Substitutions in a minibinder against a UBX domain-containing protein

The target is a UBX domain-containing protein from Gemmatimonadota.

Target sequence: MATQEPSILKKLLFRYDGAADSEKVKFTSAGGQDWQASLCLHSGTNPQSPRLLVMFRNRTRPKDPQRYTLVPPGYSKVPSEAAKQLSEDDLQKLLASSVEV

Starting minibinder sequence: SEVRRLIEELRRIARELREIEESGRVDYRQLRRLHRRAMNVRRRLREEGMNSLDIRLRLALIIDAIPAVEKGEFDPRDLVADLEAFIRDLERLV

Modelled complex:
């Protein structure tokens, strides 16, 4: 179903954080595969308590399930600024500790 | 049923989290126990086929908020509210 590919997860991110978009960063995993990290704010029932969420998509294997993790505290809550603060090594470590969605 | 037992376990976790929130104290040991119990519920819900994307993401975010509350990085009132909303939505599915 091609119309659902961008999908349920993007709708969930929009639902919880009020934004349609995210900051995207491409990187290579430790295993040599091409990935995309999408950083966005997530809010649950309280819009005043956002948390920075990163979603991972394997660009080498685009049919693989997306993965996610929360970005640890200490990074900007502005996704574009957080993207500047996260090195490729940081993204590789977050990917390694991520879980399937 | 097993799903109903898991929903009841989530209700117990929510009550214990509310007690922590109402106490005004960060009960480190109890939060770690609740975190382990919540992770077990997530695993068992997946085994029972309750694993839509909405369920998986919401529960994962609730579970990750427990250690954030322990560290003072997430408001326990928000955690309780998020878990209670999730339980209500699960109840509609069973």
């Amino acid at each position: 179903m091609a119309t659902q590919e961008p999908s349920i997860l993007k709708k969930l991110l929009f639902r919880y954080d009020g934004a349609a978009d995210s900051e995207k960063v491409k990187f290579t995993s430790a295993g040599g595969q091409d990935w995309q990290a999408s950083l966005c704010l997530h809010s649950g029932t309280n819009p005043q308590s956002p948390r920075l969420l990163v979603m991972f998509r394997n660009r080498t294997r685009p049919k693989d399930p997306q993965r996610y993790t929360l970005v640890p505290p200490g990074y900007s809550k502005v996704p574009s600024e957080a993207a500047k603060q996260l090195s490729e090594d940081d993204l590789q470590k977050l990917l390694a500790s991520s879980v399937e969605v | 049923s097993e799903v109903r037992r898991l929903i009841e376990e989530l209700r117990r976790i929510a009550r214990e989290l509310r007690e922590i929130e109402e106490s005004g104290r960060v009960d480190y040991r109890q939060l770690r126990r609740l975190h382990r119990r919540a992770m077990n519920v997530r695993r068992r819900l997946r085994e029972e086929g309750m694993n839509s994307l909405d369920i998986r993401l919401r529960l994962a975010l609730i579970i990750d908020a427990i250690p954030a509350v322990e560290k003072g990085e997430f408001d326990p009132r928000d955690l309780v509210a998020d878990l209670e909303a999730f339980i209500r939505d699960l109840e509609r599915l069973v």

Every structure and outcome described here comes from computation, and none reflects a measured affinity.

The first variant carries D75→R, in the binder loop between helices 3 and 4, and is predicted to impair binding. D75 has no steady contact with the target, and with arginine there the binder cannot be placed with confidence. The substitution reverses a charge, but no particular contact explains the result. The starting design stays.

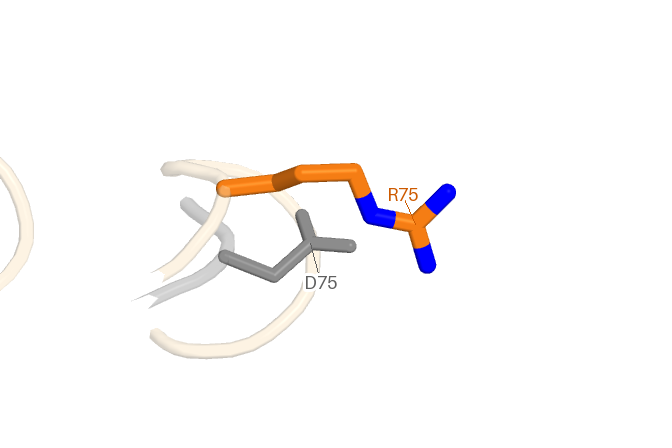
D75→R laid onto the earlier design's pose, with the old side chain gray and the new one orange; target residues, blue in the close-ups, are too distant to appear here. Only one of the repeated predictions is pictured each time, with dashes for its possible hydrogen bonds; a bond that most other predictions lack is treated as absent in the text.

Combining G72→M with D75→R in the same loop is also predicted to diminish binding relative to the start. Neither original residue holds a steady contact, and the modelled placement is again uncertain. Replacing glycine can restrict how a loop turns, but all we can say is that methionine fails to rescue the arginine.

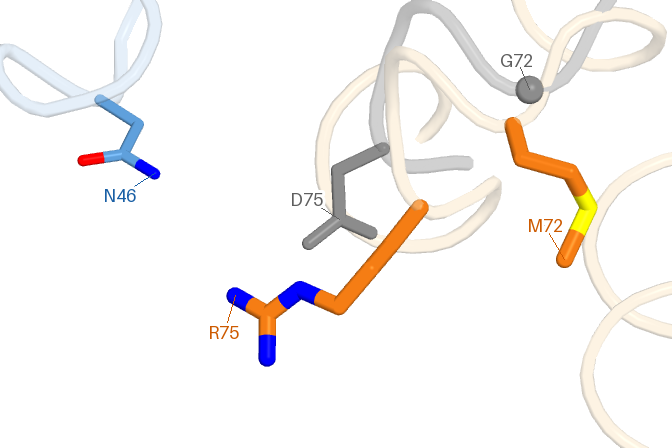
G72→M and D75→R laid onto the earlier design's pose, with target N46.

D64→I in helix 3, together with A85→E in helix 4, is predicted to improve binding. D64 hydrogen-bonds to target Y68 and rests against L70, whereas isoleucine lies against target T69, L70 and V99. Position 85 only grazes target T45 either way. The binder shifts: its R42 gains a hydrogen bond to the target's E100 backbone and its L57 backbone one to target Y68, while its R56 loses one to the target's V101 backbone. A branched hydrocarbon plausibly suits this nonpolar patch better than a carboxylate, though neither substitution is tested alone. Both are carried forward.

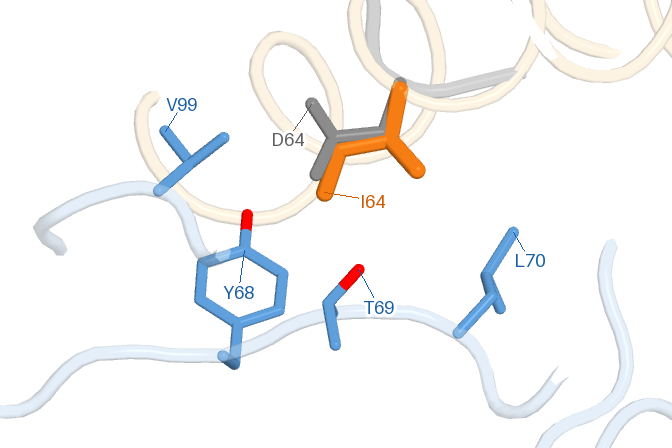
D64→I with target Y68, T69, L70 and V99, the old binder laid onto the new pose.

On that background, R42→N in helix 2 is predicted to impair binding. Arginine reaches the backbone of target E100, while asparagine, probably too short, finds no steady partner. Binder R56 recovers its hydrogen bond, but helix 3 loses contacts with target Y68 and L70. R42 is retained.

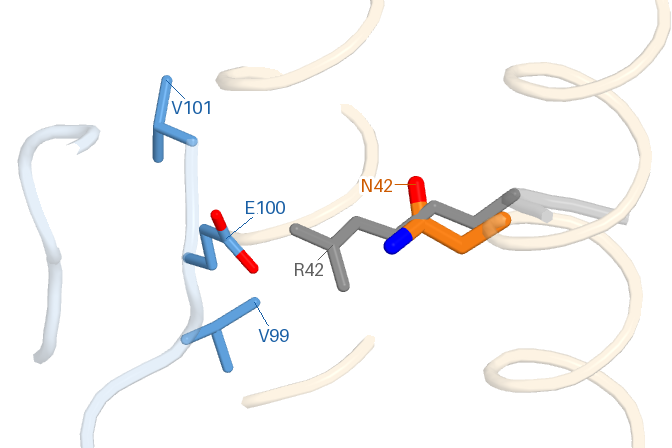
R42→N beside target V99, E100 and V101.

The next variant pairs L53→E in helix 3 with F74→V in the loop, and is predicted to diminish binding. Binder L53 leans on target L13, a contact glutamate does not keep. The F74 ring lies against target R51 and L70, which the smaller valine hardly reaches. The binder also shifts and loses contacts with target Y68 and V101. Both substitutions remove nonpolar surface, so either could be responsible, and neither is kept.

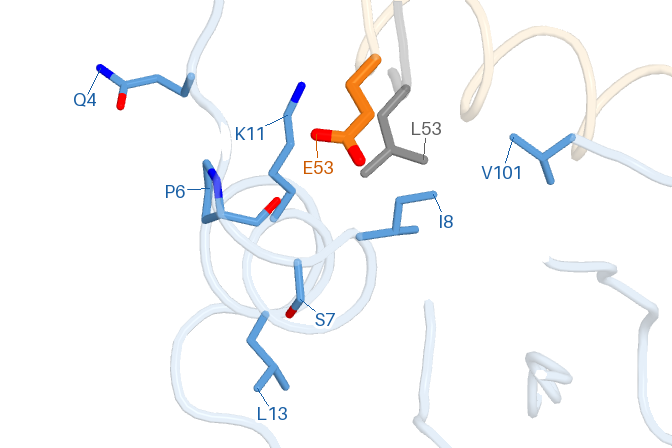
L53→E with nearby target residues, including I8, K11, L13 and V101.

Introducing L57→K and A68→E, both in helix 3, is predicted to impair binding severely. In the best design so far, L57 sits against target Y68 and V101, and A68 has no steady contact. The variant has no reliable placement, so we cannot see what either new charge does or divide the blame. The pair is dropped.

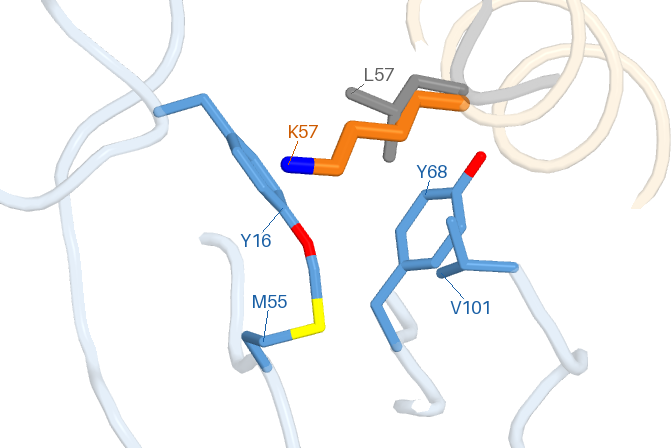
L57→K laid onto the earlier design's pose, with target Y16, M55, Y68 and V101.

L57→K by itself is predicted to boost binding. Lysine still lies against target Y68, presumably through its methylene groups, although the backbone hydrogen bond to Y68 and the contact with target V101 are gone. Elsewhere, binder I63 settles onto target V99 and binder L53 leaves target L13. This becomes the best design so far, and suggests that the trouble in the preceding pair comes from A68→E, alone or in combination.

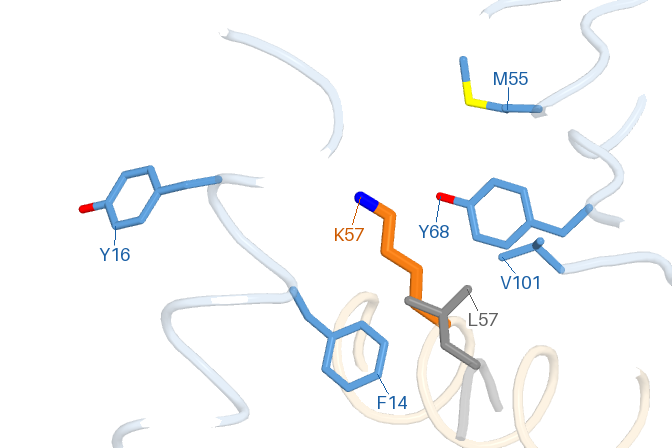
L57→K with target F14, Y16, M55, Y68 and V101.

With K57 in place, D82→E in helix 4 is predicted to diminish binding sharply. Aspartate hydrogen-bonds to both the backbone and side chain of target T45 and forms a salt bridge with target R51. Glutamate keeps the T45 bonds but loses the bridge, and binder L61 comes away from target H42. Since the charge is unchanged, the likely problem is geometry: an extra methylene may prevent the carboxylate from serving both partners. D82 stays.

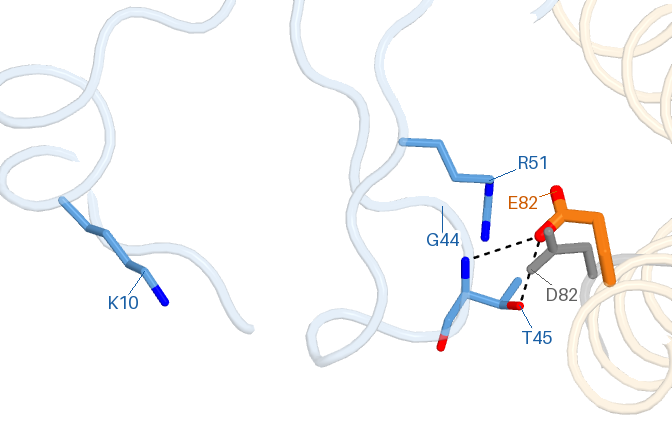
D82→E with target K10, G44, T45 and R51.

A variant with L61→Q in helix 3 and D82→A in helix 4 is predicted to impair binding greatly. In the best design so far, L61 nestles against the target's H42 and L53, while D82 links target T45 and R51. Glutamine makes the first site polar, and alanine removes the carboxylate from the second. Either could be costly, but no dependable pose emerges and their effects cannot be separated. Both are set aside.

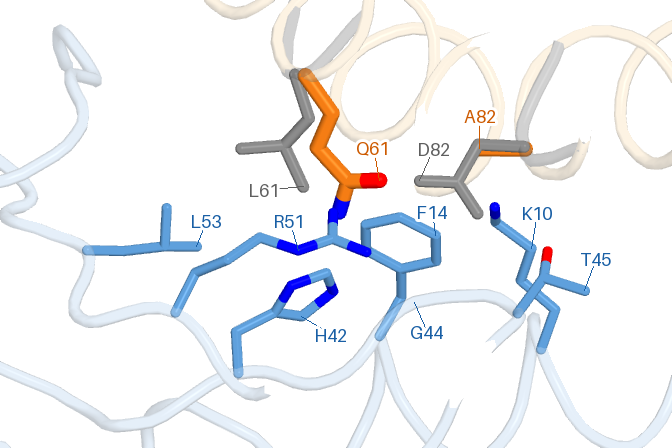
L61→Q and D82→A laid onto the earlier design's pose, with target residues including H42, T45, R51 and L53.

Together, R42→K in helix 2 and D89→Q in helix 4 are predicted to boost binding substantially. Lysine preserves the hydrogen bond to the target's E100 backbone and adds a contact with target V101. Given the asparagine result, position 42 seems to favor a long, positive side chain. D89 only brushes target S7 and K11, and glutamine has no steady contact. The binder shifts, bringing its R46 into a salt bridge with target E100 and its A60 onto V101. The visible gains cluster at the target's C-terminal end, but the credit belongs to the pair, and both go forward.

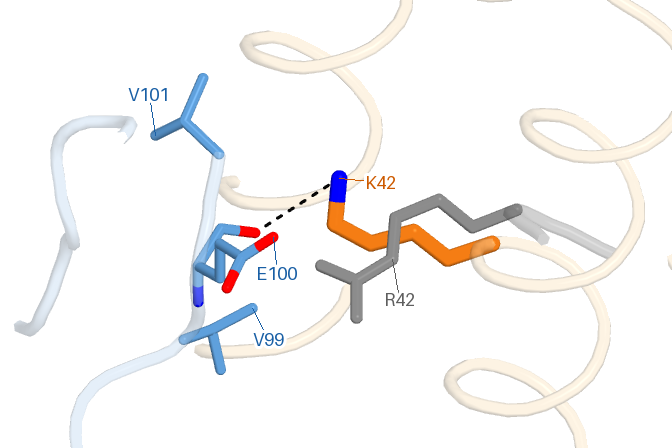
R42→K beside target V99, E100 and V101.

From there, A68→D in helix 3 is predicted to diminish binding markedly. Alanine only skims target L70. Aspartate meets target R51 and forms a salt bridge with it, while binder A60 loses target V101. A new salt bridge need not be a net gain: stripping water from a carboxylate is costly, and R51 already has a partner in binder D82. Those are possible reasons only. A68 is kept.

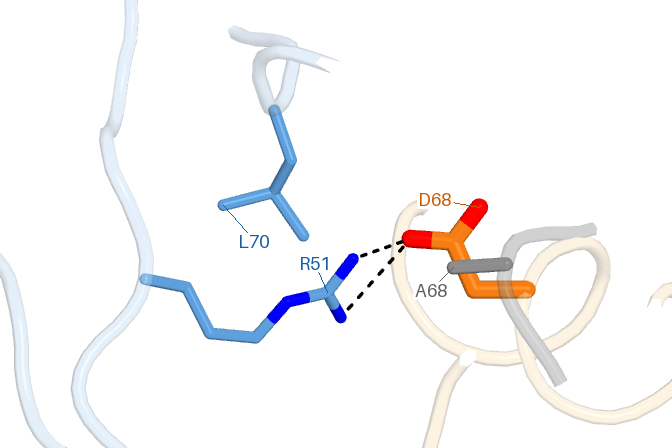
A68→D with target R51 and L70.

I63→S, also in helix 3, is predicted to impair binding strongly. Isoleucine rests on target V99, which serine scarcely reaches, and binder A60 again parts from target V101. A small hydroxyl side chain probably leaves this hydrophobic stretch of the target poorly covered. The best design so far is unchanged.

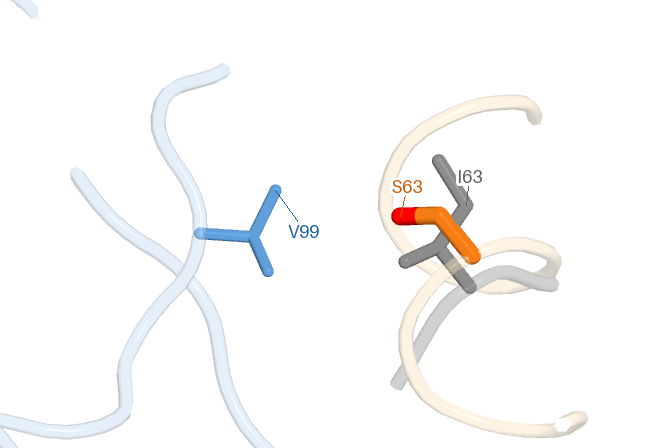
I63→S beside target V99.

In the same helix, R56→K is predicted to diminish binding by a wide margin. Both side chains are positive and both lie against target V101, with no contact gained or lost elsewhere. The contacts do not explain so large an effect, and arginine stays.

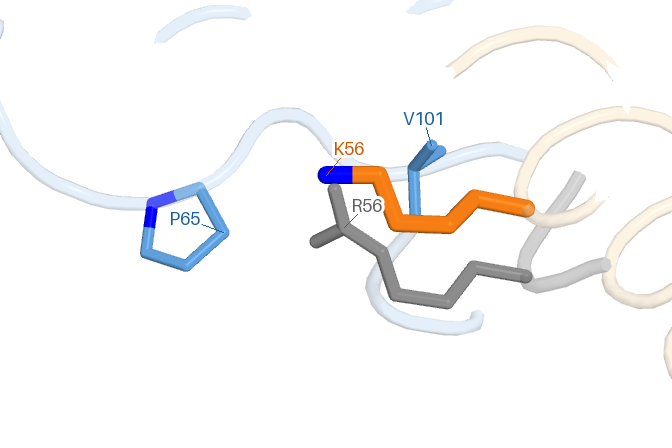
R56→K with target P65 and V101.

The loop substitution D75→R, now made on the best design so far, is predicted to improve binding. Aspartate has no steady contact and arginine only just reaches target N46, too little to account for the gain. The same substitution is unfavorable in the starting design, so its effect apparently depends on the intervening substitutions, perhaps through the shifts in pose that accompany them. R75 is carried forward.

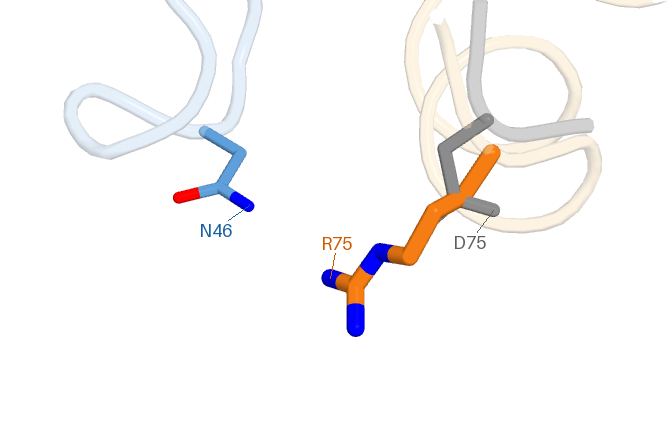
D75→R beside target N46.

Next, A65→Y in helix 3 is predicted to impair binding. Alanine makes only glancing contact with target R51 and L70. Tyrosine hydrogen-bonds to the backbone and side chain of target H42 and presses against H42 and L70. The binder moves, however. Although its E73 gains a salt bridge with target R51, its F74 and D82 lose their interactions with that arginine, and its D78 loses a hydrogen bond to target S49. The bulky ring seems to make its contacts at the expense of an existing network, and it is not kept.

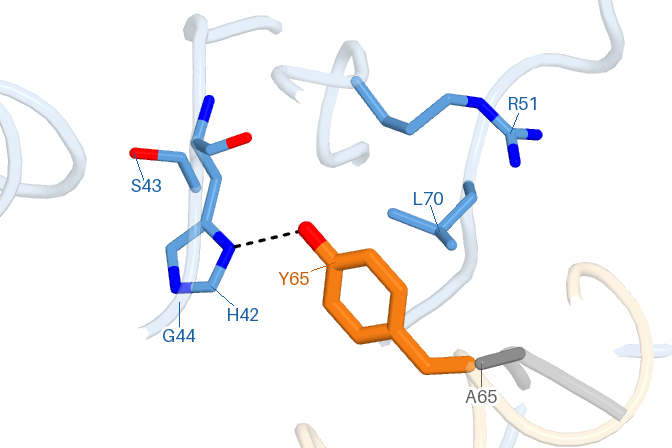
A65→Y with target H42, S43, G44, R51 and L70.

The combination of L61→Q in helix 3 and F74→Y in the loop is predicted to diminish binding steeply. L61 now fits among the target's Y16, H42, L53 and Y68, of which glutamine keeps only Y68. At binder position 74, tyrosine stays on target R51 but trades S49 for L70. The salt bridge from binder D82 to target R51 disappears, as does the contact of binder M39 with target V99. Lost hydrophobic packing at 61 would fit both variants containing glutamine, though neither isolates it. This pair is discarded.

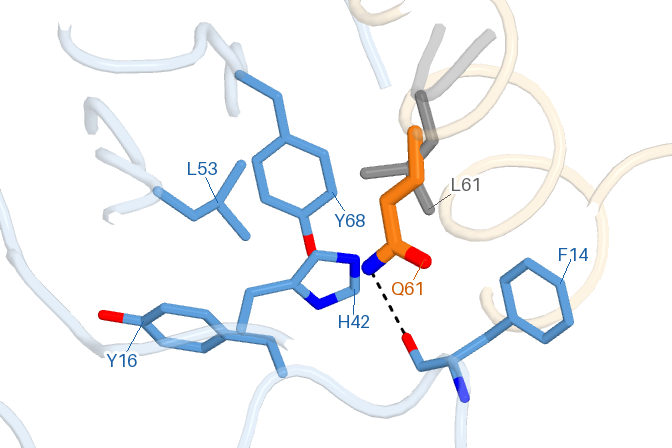
L61→Q with target F14, Y16, H42, L53 and Y68.

On its own, A68→E in helix 3 is predicted to impair binding. Glutamate lies against target L70, which alanine merely grazes, and binder A81 and D82 gain contacts with target T45 and G44, respectively. These additions do not explain the loss. Every variant with an acid at 68 fares worse, however, which suggests a cost to placing a carboxylate beside the target's nonpolar L70. Alanine remains.

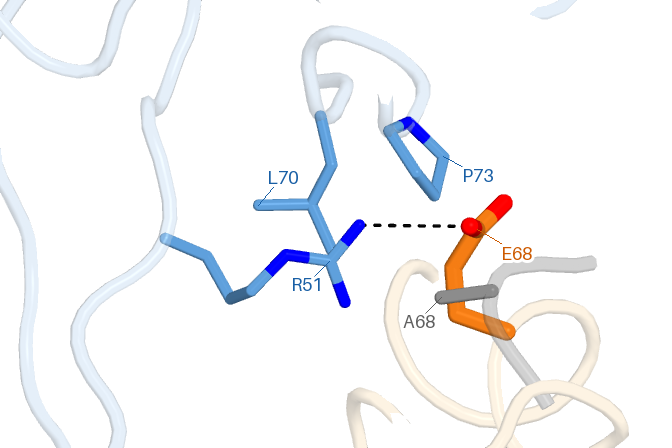
A68→E with target R51, L70 and P73.

The best design overall carries R42→K, L57→K, D64→I, D75→R, A85→E and D89→Q. Together they are predicted to improve binding greatly over the start, and the interface is modelled with confidence.

Final sequence: SEVRRLIEELRRIARELREIEESGRVDYRQLRRLHRRAMNVKRRLREEGMNSLDIRKRLALIIIAIPAVEKGEFRPRDLVADLEEFIRQLERLV

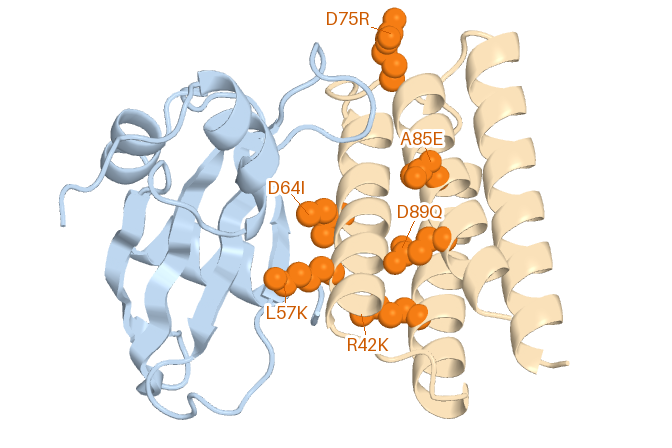
The whole final complex, with the target pale blue, the binder pale orange and the side chains that differ from the start as orange spheres.

Against this target, the predictions favor a largely hydrophobic face on helix 3, laid across the target's strands and C-terminal end. Binder L61 sits among target Y16, H42, L53 and Y68, and binder I64 spans target Y68, T69, L70 and V99. Binder I63 and M39 also cover target V99, while the small A60 meets target V101. Around this face, long basic side chains are favored: K57 on target Y68, R56 on target V101, and K42 reaching the target's E100 backbone.

On the other side, the predictions favor a closely fitted polar network. Binder position 82 appears to need aspartate to engage target T45 and R51 together, binder D78 hydrogen-bonds to target N46 and S49, and the aromatic F74 rests on target S49 and R51. Arginine at binder position 75 is favored only in the later background.

The predictions argue against acids at binder position 68, tyrosine at 65, short polar residues at 42 and 63 and, less certainly, glutamine at 61 or less nonpolar surface at 53 and 74. Even the conservative D82→E and R56→K carry large predicted costs. At 65 and 68 they favor plain alanine over the larger side chains tried, despite the extra contacts those make.